# Nanobody substitutions against a DUF4913 protein

The target was a DUF4913 domain-containing protein from Streptomycetaceae.

Target sequence: MEEVLAVHRLLAQWAGFVAGVEDGYCWCAPEYHNDMACRDGLAEVWSALPAEPAAALRPVLDRWDARFRAATVPWPGHEEDVRWWRGRIPRLLEAEPGEPLSRGWPHGWDMMPFPRPDGVRVER

Starting nanobody, numbered sequentially along the chain: QVQLQESGGGLVQAGGSLRLSCAASRSLEDFLFHNWYRQPPGMQRELVATILDEDITFYADSVKGRFTISRDRARNTVYLQMNSLKPEDTGVYYCNAIEPPVYKGDVEEYWGQGTQVTVSS

Co-folded model of the target and the binder:
């Protein structure tokens, strides 16, 4: 049952990340992609849970996943993946006041292979 | 760091009730999850109940309808009300609290020392 404890830790990490995205993500795109590793790990560990703990924790997972979907928009042209969270971009990015934008992107996001989508806002 | 202290365990006849308390040394608002776990004799620890922000709750199927998790923020205490107790509910009950990281911090996980619940037939 070390799997149950691992899932609680990963859920807490996911929740902290999702809450940060809701408030306005303030790190670069590579950091954002790295931060999602906890959700990858959660999916991997979830398959090892016994049925009873999995059923009890499922509503918790579903609630945070729903918050992430609401706080993000689809990545343009992203192929559908089992790891659906990897195809999402934050709706709200934070930038410094007066920071110049590159194809609509703040610093640290200008390496994206497309201009900032309409659904992504930058707060200064 | 956080101290969690369980109390309220004891010996009770089947069909009886107990109320467990978990006193926290810090504000309950700091935590994402408050959980009760139990460890039956000779078995692995299992999740019993979870309470989230906004007092959303979830229960193991084996206790649903009989157990209620709640909290009193003014007393920094989480409760487990256990009704219609069965011998199968016998075990050590642990409270657990999990603190989400803020901007790339580490997850912190806290456990109490446990309180024994014994349900006789």
């Amino acid at each position: 049952m070390e799997e149950v404890l691992a899932v609680h830790r990963l859920l807490a990490q996911w929740a902290g990340f999702v809450a940060g995205v809701e408030d306005g993500y303030c790190w670069c795109a590579p950091e954002y992609h790295n931060d999602m590793a906890c959700r990858d790990g959660l999916a991997e560990v979830w398959s090892a849970l016994p049925a009873e703990p999995a059923a009890a924790l499922r509503p918790v997972l579903d609630r945070w996943d729903a918050r992430f979907r609401a706080a993000t928009v689809p990545w343009p042209g992203h192929e559908e993946d089992v790891r659906w969270w990897r195809g999402r971009i934050p709706r709200l990015l934070e930038a410094e006041p007066g920071e110049p934008l590159s194809r609509g992107w703040p610093h640290g996001w200008d390496m994206m292979p497309f201009p900032r989508p309409d659904g992504v806002r930058v707060e200064r | 760091q956080v101290q969690l202290q369980e109390s309220g365990g004891g010996l009770v006849q089947a069909g009886g009730s107990l109320r467990l308390s978990c006193a926290a040394s810090r504000s309950l608002e700091d935590f994402l999850f408050h959980n009760w776990y139990r460890q039956p004799p000779g078995m692995q620890r299992e999740l019993v109940a979870t309470i989230l922000d906004e007092d959303i709750t979830f229960y193991a199927d084996s206790v649903k309808g009989r157990f209620t998790i709640s909290r009193d923020r003014a007393r920094n205490t989480v409760y487990l009300q256990m009704n219609s107790l069965k011998p199968e509910d016998t075990g050590v009950y642990y409270c657990n609290a999990i603190e989400p990281p803020v901007y790339k911090g580490d997850v912190e996980e806290y456990w109490g020392q446990g309180t024994q619940v014994t349900v006789s037939s």

All structures and binding effects described here were predicted by computation, and none was measured.

## 1. L32→F and V107→A

Combining L32→F in CDR1 with V107→A in CDR3 gave a better predicted binder. L32 had rested against target A12, A15 and W64, and the larger ring also reached L11 and V60, probably filling this hydrophobic patch more fully. A107 gave up valine's contact with target R9, kept A12 and Q13, and added a backbone hydrogen bond to Q13. Binder G105 formed one to Q13 too, while binder I98 picked up R9. Neither substitution could be credited alone, and both were carried forward.

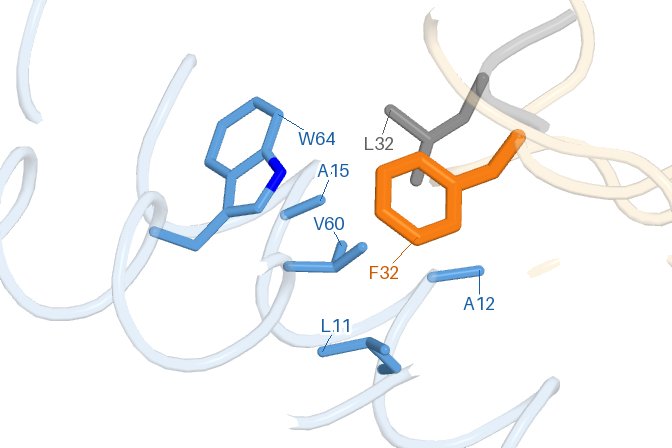
L32→F beside target L11, A12, A15, V60 and W64, with the old side chain gray, the new one orange and target residues blue. These views use one predicted model apiece and draw its polar contacts as dashes; a bond that most other predictions lack is treated as absent in the text.

## 2. P100→D

The CDR3 substitution P100→D ranked far lower than the best design so far and was dropped. Proline had sat against target A12, whereas the aspartate variant could not be placed reliably on the target. A charge beside that small nonpolar residue, or the loss of proline's rigidity, may have been responsible.

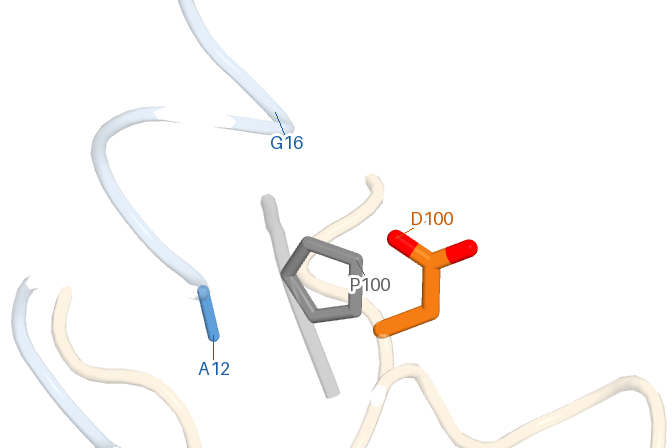
P100→D with target A12 and G16.

## 3. G105→Y

G105→Y, also in CDR3, was predicted to be severely damaging. The glycine backbone had hydrogen-bonded to target Q13, and with tyrosine no dependable binding arrangement emerged. The loop may have needed glycine's conformational freedom, or lacked room for a ring. Glycine stayed.

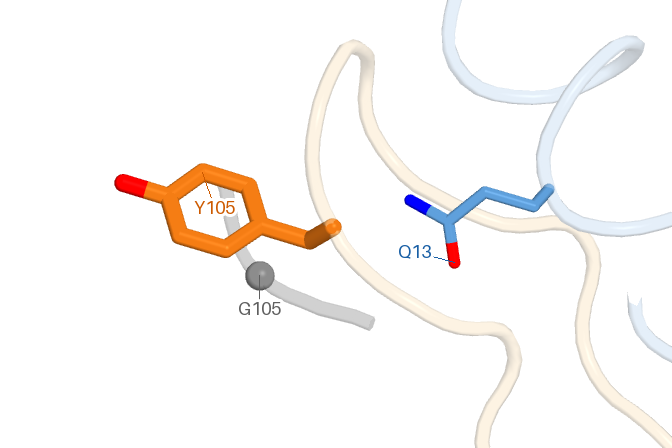
G105→Y near target Q13, with the variant overlaid on the earlier design's pose.

## 4. F58→Q

With F58→Q in CDR2, the variant ranked about level with the best design so far. Phenylalanine had covered target P53, A56 and L57, while glutamine met only A56. The extra nonpolar contact apparently contributed little, but with no gain from the substitution, F58 was retained.

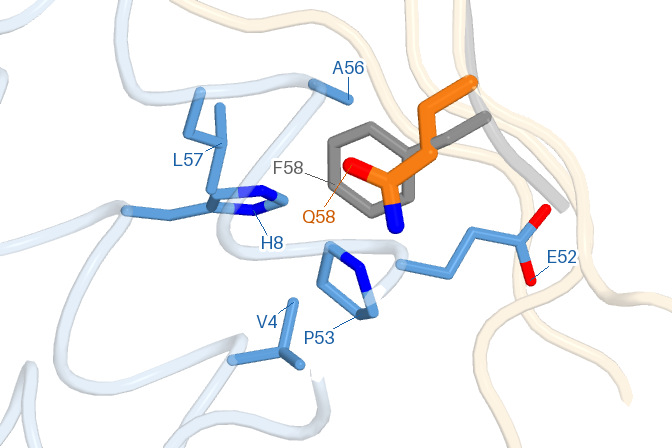
F58→Q among target residues including P53, A56 and L57.

## 5. K104→F

The CDR3 substitution K104→F was predicted to be tolerated, leaving the rank about the same. Lysine had lain against target W27 and formed salt bridges with E31 and D35. Phenylalanine lost the bridges and settled against target F17, G20, Y25 and W27. Binder Y103 gained a backbone-to-backbone hydrogen bond with target F17 and contacts with A19 and G20, while binder A107 lost its hold on Q13. New packing plausibly offset the lost charge pairing. The substitution was not adopted.

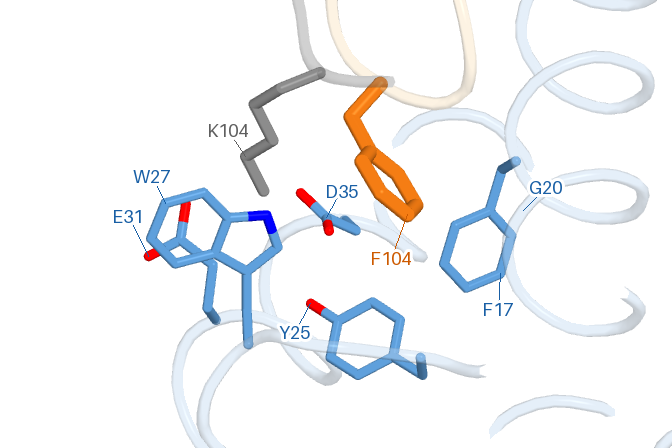
K104→F with target F17, G20, Y25, W27, E31 and D35.

## 6. N96→R

N96→R, at the base of CDR3, was far inferior by the score and was discarded. Asparagine had only grazed target L5, and the arginine variant yielded no trustworthy complex. Losing so faint a contact did not explain the drop. A long, charged side chain may simply not have fitted there.

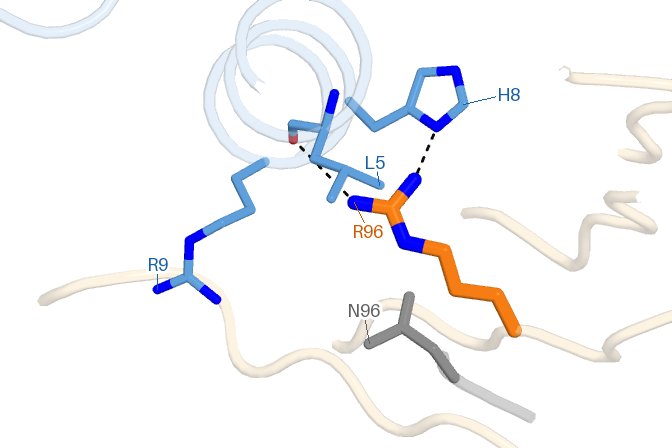
N96→R near target L5, H8 and R9.

## 7. P101→Y

For P101→Y in CDR3, the predicted effect was strongly negative. Proline had fitted against Q13 and G16 on a target helix, but with tyrosine the binder's placement became uncertain. The surface at a glycine allows a close approach, which a bulky ring could have obstructed. P101 was kept.

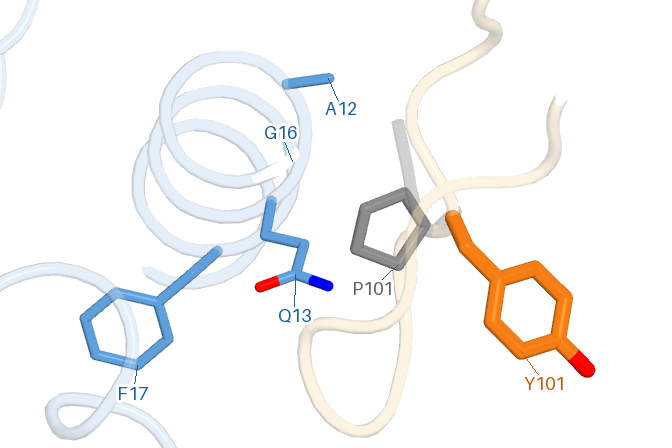
P101→Y beside target A12, Q13, G16 and F17.

## 8. K104→D

Reversing a CDR3 charge with K104→D produced a poorer predicted binder. The salt bridges to target E31 and D35 disappeared, contact with W27 became marginal, and binder F58 lost target L57. Phenylalanine had shed the same bridges without penalty, so aspartate probably suffered from bringing negative charge toward an acidic patch with no compensating packing. It was set aside.

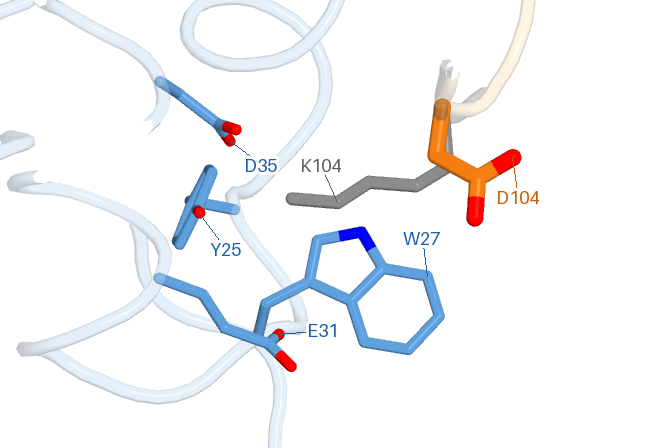
K104→D with target Y25, W27, E31 and D35.

## 9. D53→F and Y59→R

A variant carrying D53→F and Y59→R, both in CDR2, ranked far lower, and neither substitution was kept. D53 had formed a salt bridge with target R63, while Y59 had just brushed target E52. The new complex could not be modelled with confidence. The missing salt bridge was a plausible cause, though the two effects could not be separated.

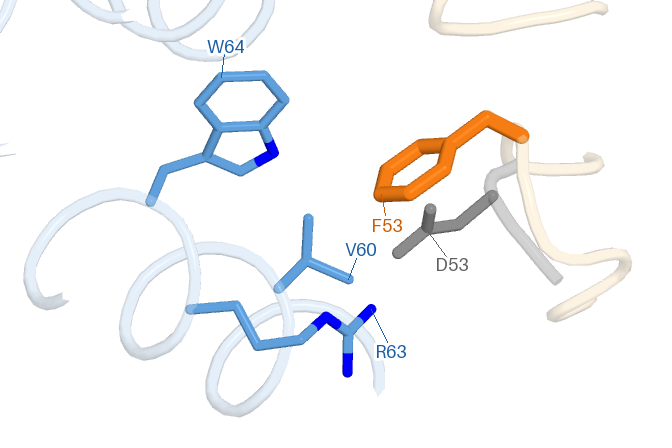
D53→F near target V60, R63 and W64, with the variant superimposed on the earlier design's pose.

## 10. P101→I

P101→I in CDR3 was inferior by the score and was not taken further. Where proline had met target Q13 and G16, isoleucine only skimmed G16. Binder G105 and A107 lost their backbone hydrogen bonds to Q13, and binder K104 came away from target W27. Binder Y103 gained a backbone-to-backbone hydrogen bond with target G16 and contact with G20, evidently too little in return. Together with the tyrosine result, this suggested that proline helped shape the whole loop.

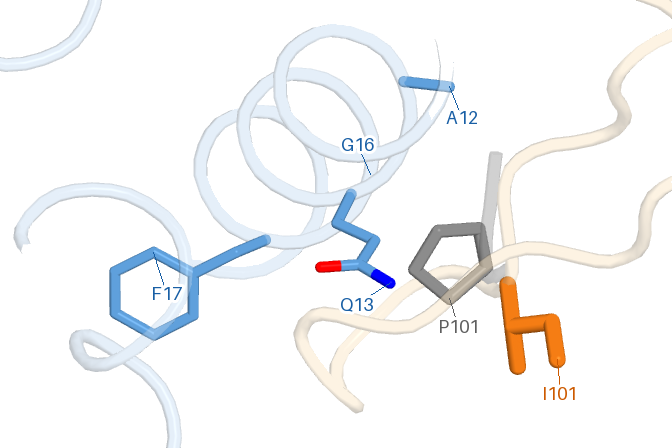
P101→I beside target A12, Q13, G16 and F17.

## 11. K104→R

K104→R in CDR3 was predicted to be advantageous and joined the best design so far. Arginine preserved the contact with target W27 and the salt bridges with E31 and D35, and also pressed against both acidic residues. As in the phenylalanine variant, binder Y103 gained target F17, A19 and G20 while binder A107 lost Q13. Since that shift had accompanied no improvement before, the benefit likely came from arginine's broad guanidinium group supplying charge and packing together.

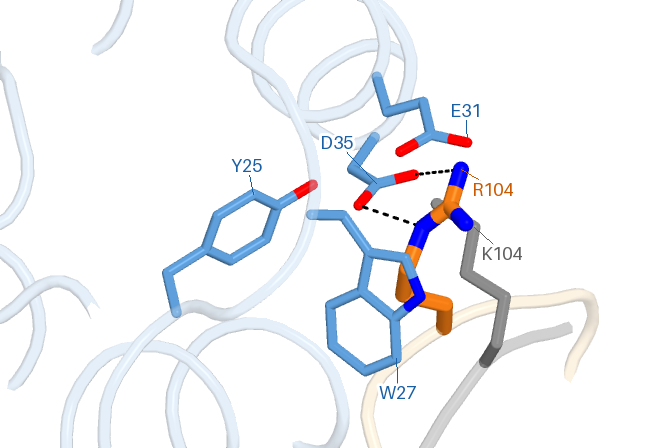
K104→R with target Y25, W27, E31 and D35.

## 12. F33→A

The predicted effect of F33→A in CDR1 was roughly neutral. The ring had touched target H8, L11 and L57, whereas alanine made no consistent contact. The contacts did not explain why this loss cost so little. F33 remained in place.

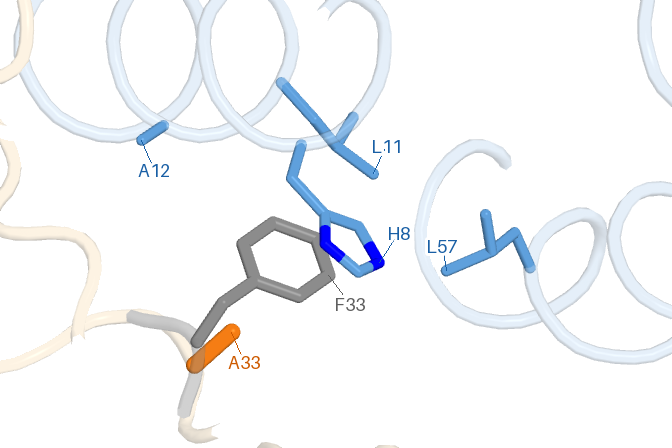
F33→A near target H8, L11, A12 and L57.

## 13. L52→V

Shortening a CDR2 side chain with L52→V gave a variant that ranked higher. Both residues contacted target V60. With valine, binder I56 also reached V60 and binder D53 hydrogen-bonded to target W64, although binder Y103 lost its backbone bond with target F17. The smaller side chain may have let CDR2 settle closer to the helix. V52 was carried forward.

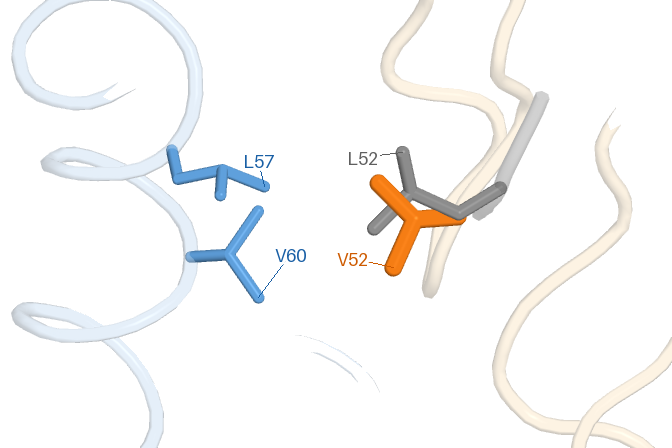
L52→V beside target L57 and V60.

## 14. H34→L

The variant with H34→L in CDR1 was superior by the score and became the best design so far. Neither histidine nor leucine made lasting contact with the target. Elsewhere, binder D53 gained packing and a backbone hydrogen bond with target R63, and binder D61 gained a backbone hydrogen bond to target E52. The effect was presumably indirect, perhaps through altered packing within the nanobody.

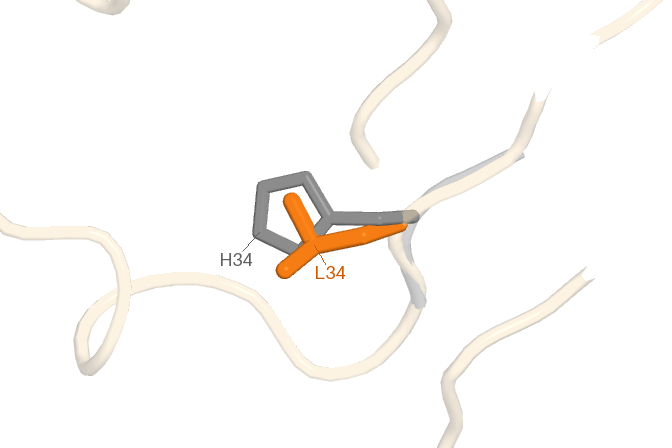
H34→L, with no target residue near enough to be drawn.

## 15. F32→I

F32→I in CDR1 made a much poorer predicted binder and was rejected. Phenylalanine had spanned target L11, A12, A15, V60 and W64, but isoleucine reached only A12. Binder N35 also lost its hydrogen bond to target H8, and binder D53 its packing and backbone bond with R63. Hydrophobicity alone seemed insufficient without the ring's reach and shape.

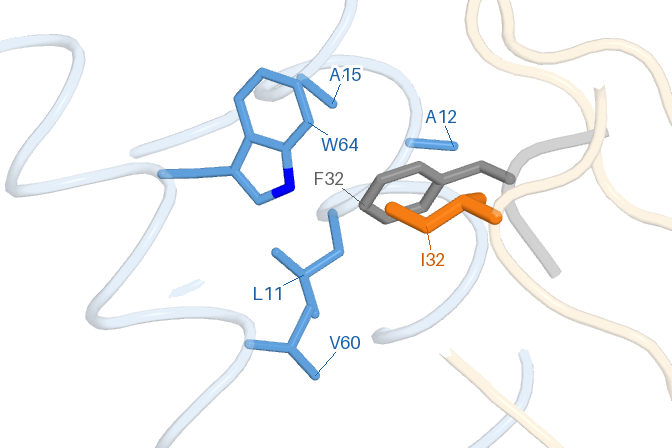
F32→I with target L11, A12, A15, V60 and W64.

## The best design and what the predictions favored

Variant 14 was the best overall and ranked far higher than the starting nanobody. It carried L32→F, H34→L, L52→V, K104→R and V107→A.

Final sequence: QVQLQESGGGLVQAGGSLRLSCAASRSLEDFFFLNWYRQPPGMQRELVATIVDEDITFYADSVKGRFTISRDRARNTVYLQMNSLKPEDTGVYYCNAIEPPVYRGDAEEYWGQGTQVTVSS

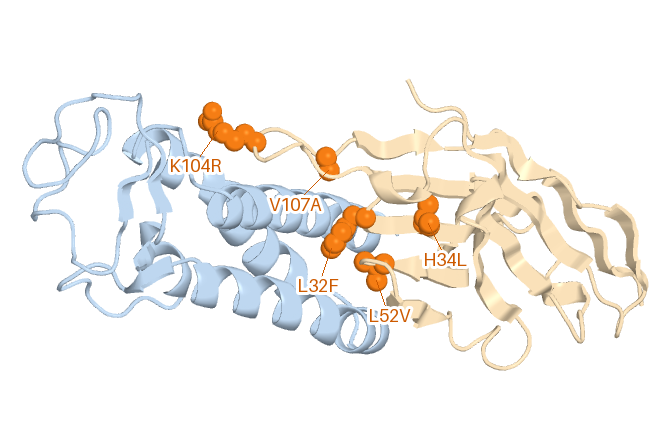
The final complex, with the target pale blue, the binder pale orange and side chains that differ from the start as orange spheres.

The predictions favored an aromatic ring at binder position 32, spanning the hydrophobic patch from target L11 to W64. At position 104 they favored arginine, facing target W27 and the acidic E31 and D35. The surrounding CDR3 loop fared best with P100, P101 and G105 intact along the target helix bearing A12, Q13 and G16. In CDR2, a compact valine was preferred at 52, beside an aspartate at 53 that paired with target R63. Leucine was preferred to histidine at 34 despite making no steady target contact, while the rings of binder F33 and F58 were individually dispensable.

The predictions argued against isoleucine at binder position 32, negative charge at 100 or 104, bulky replacements at 101 or 105, arginine at 96, and the combination of D53→F with Y59→R.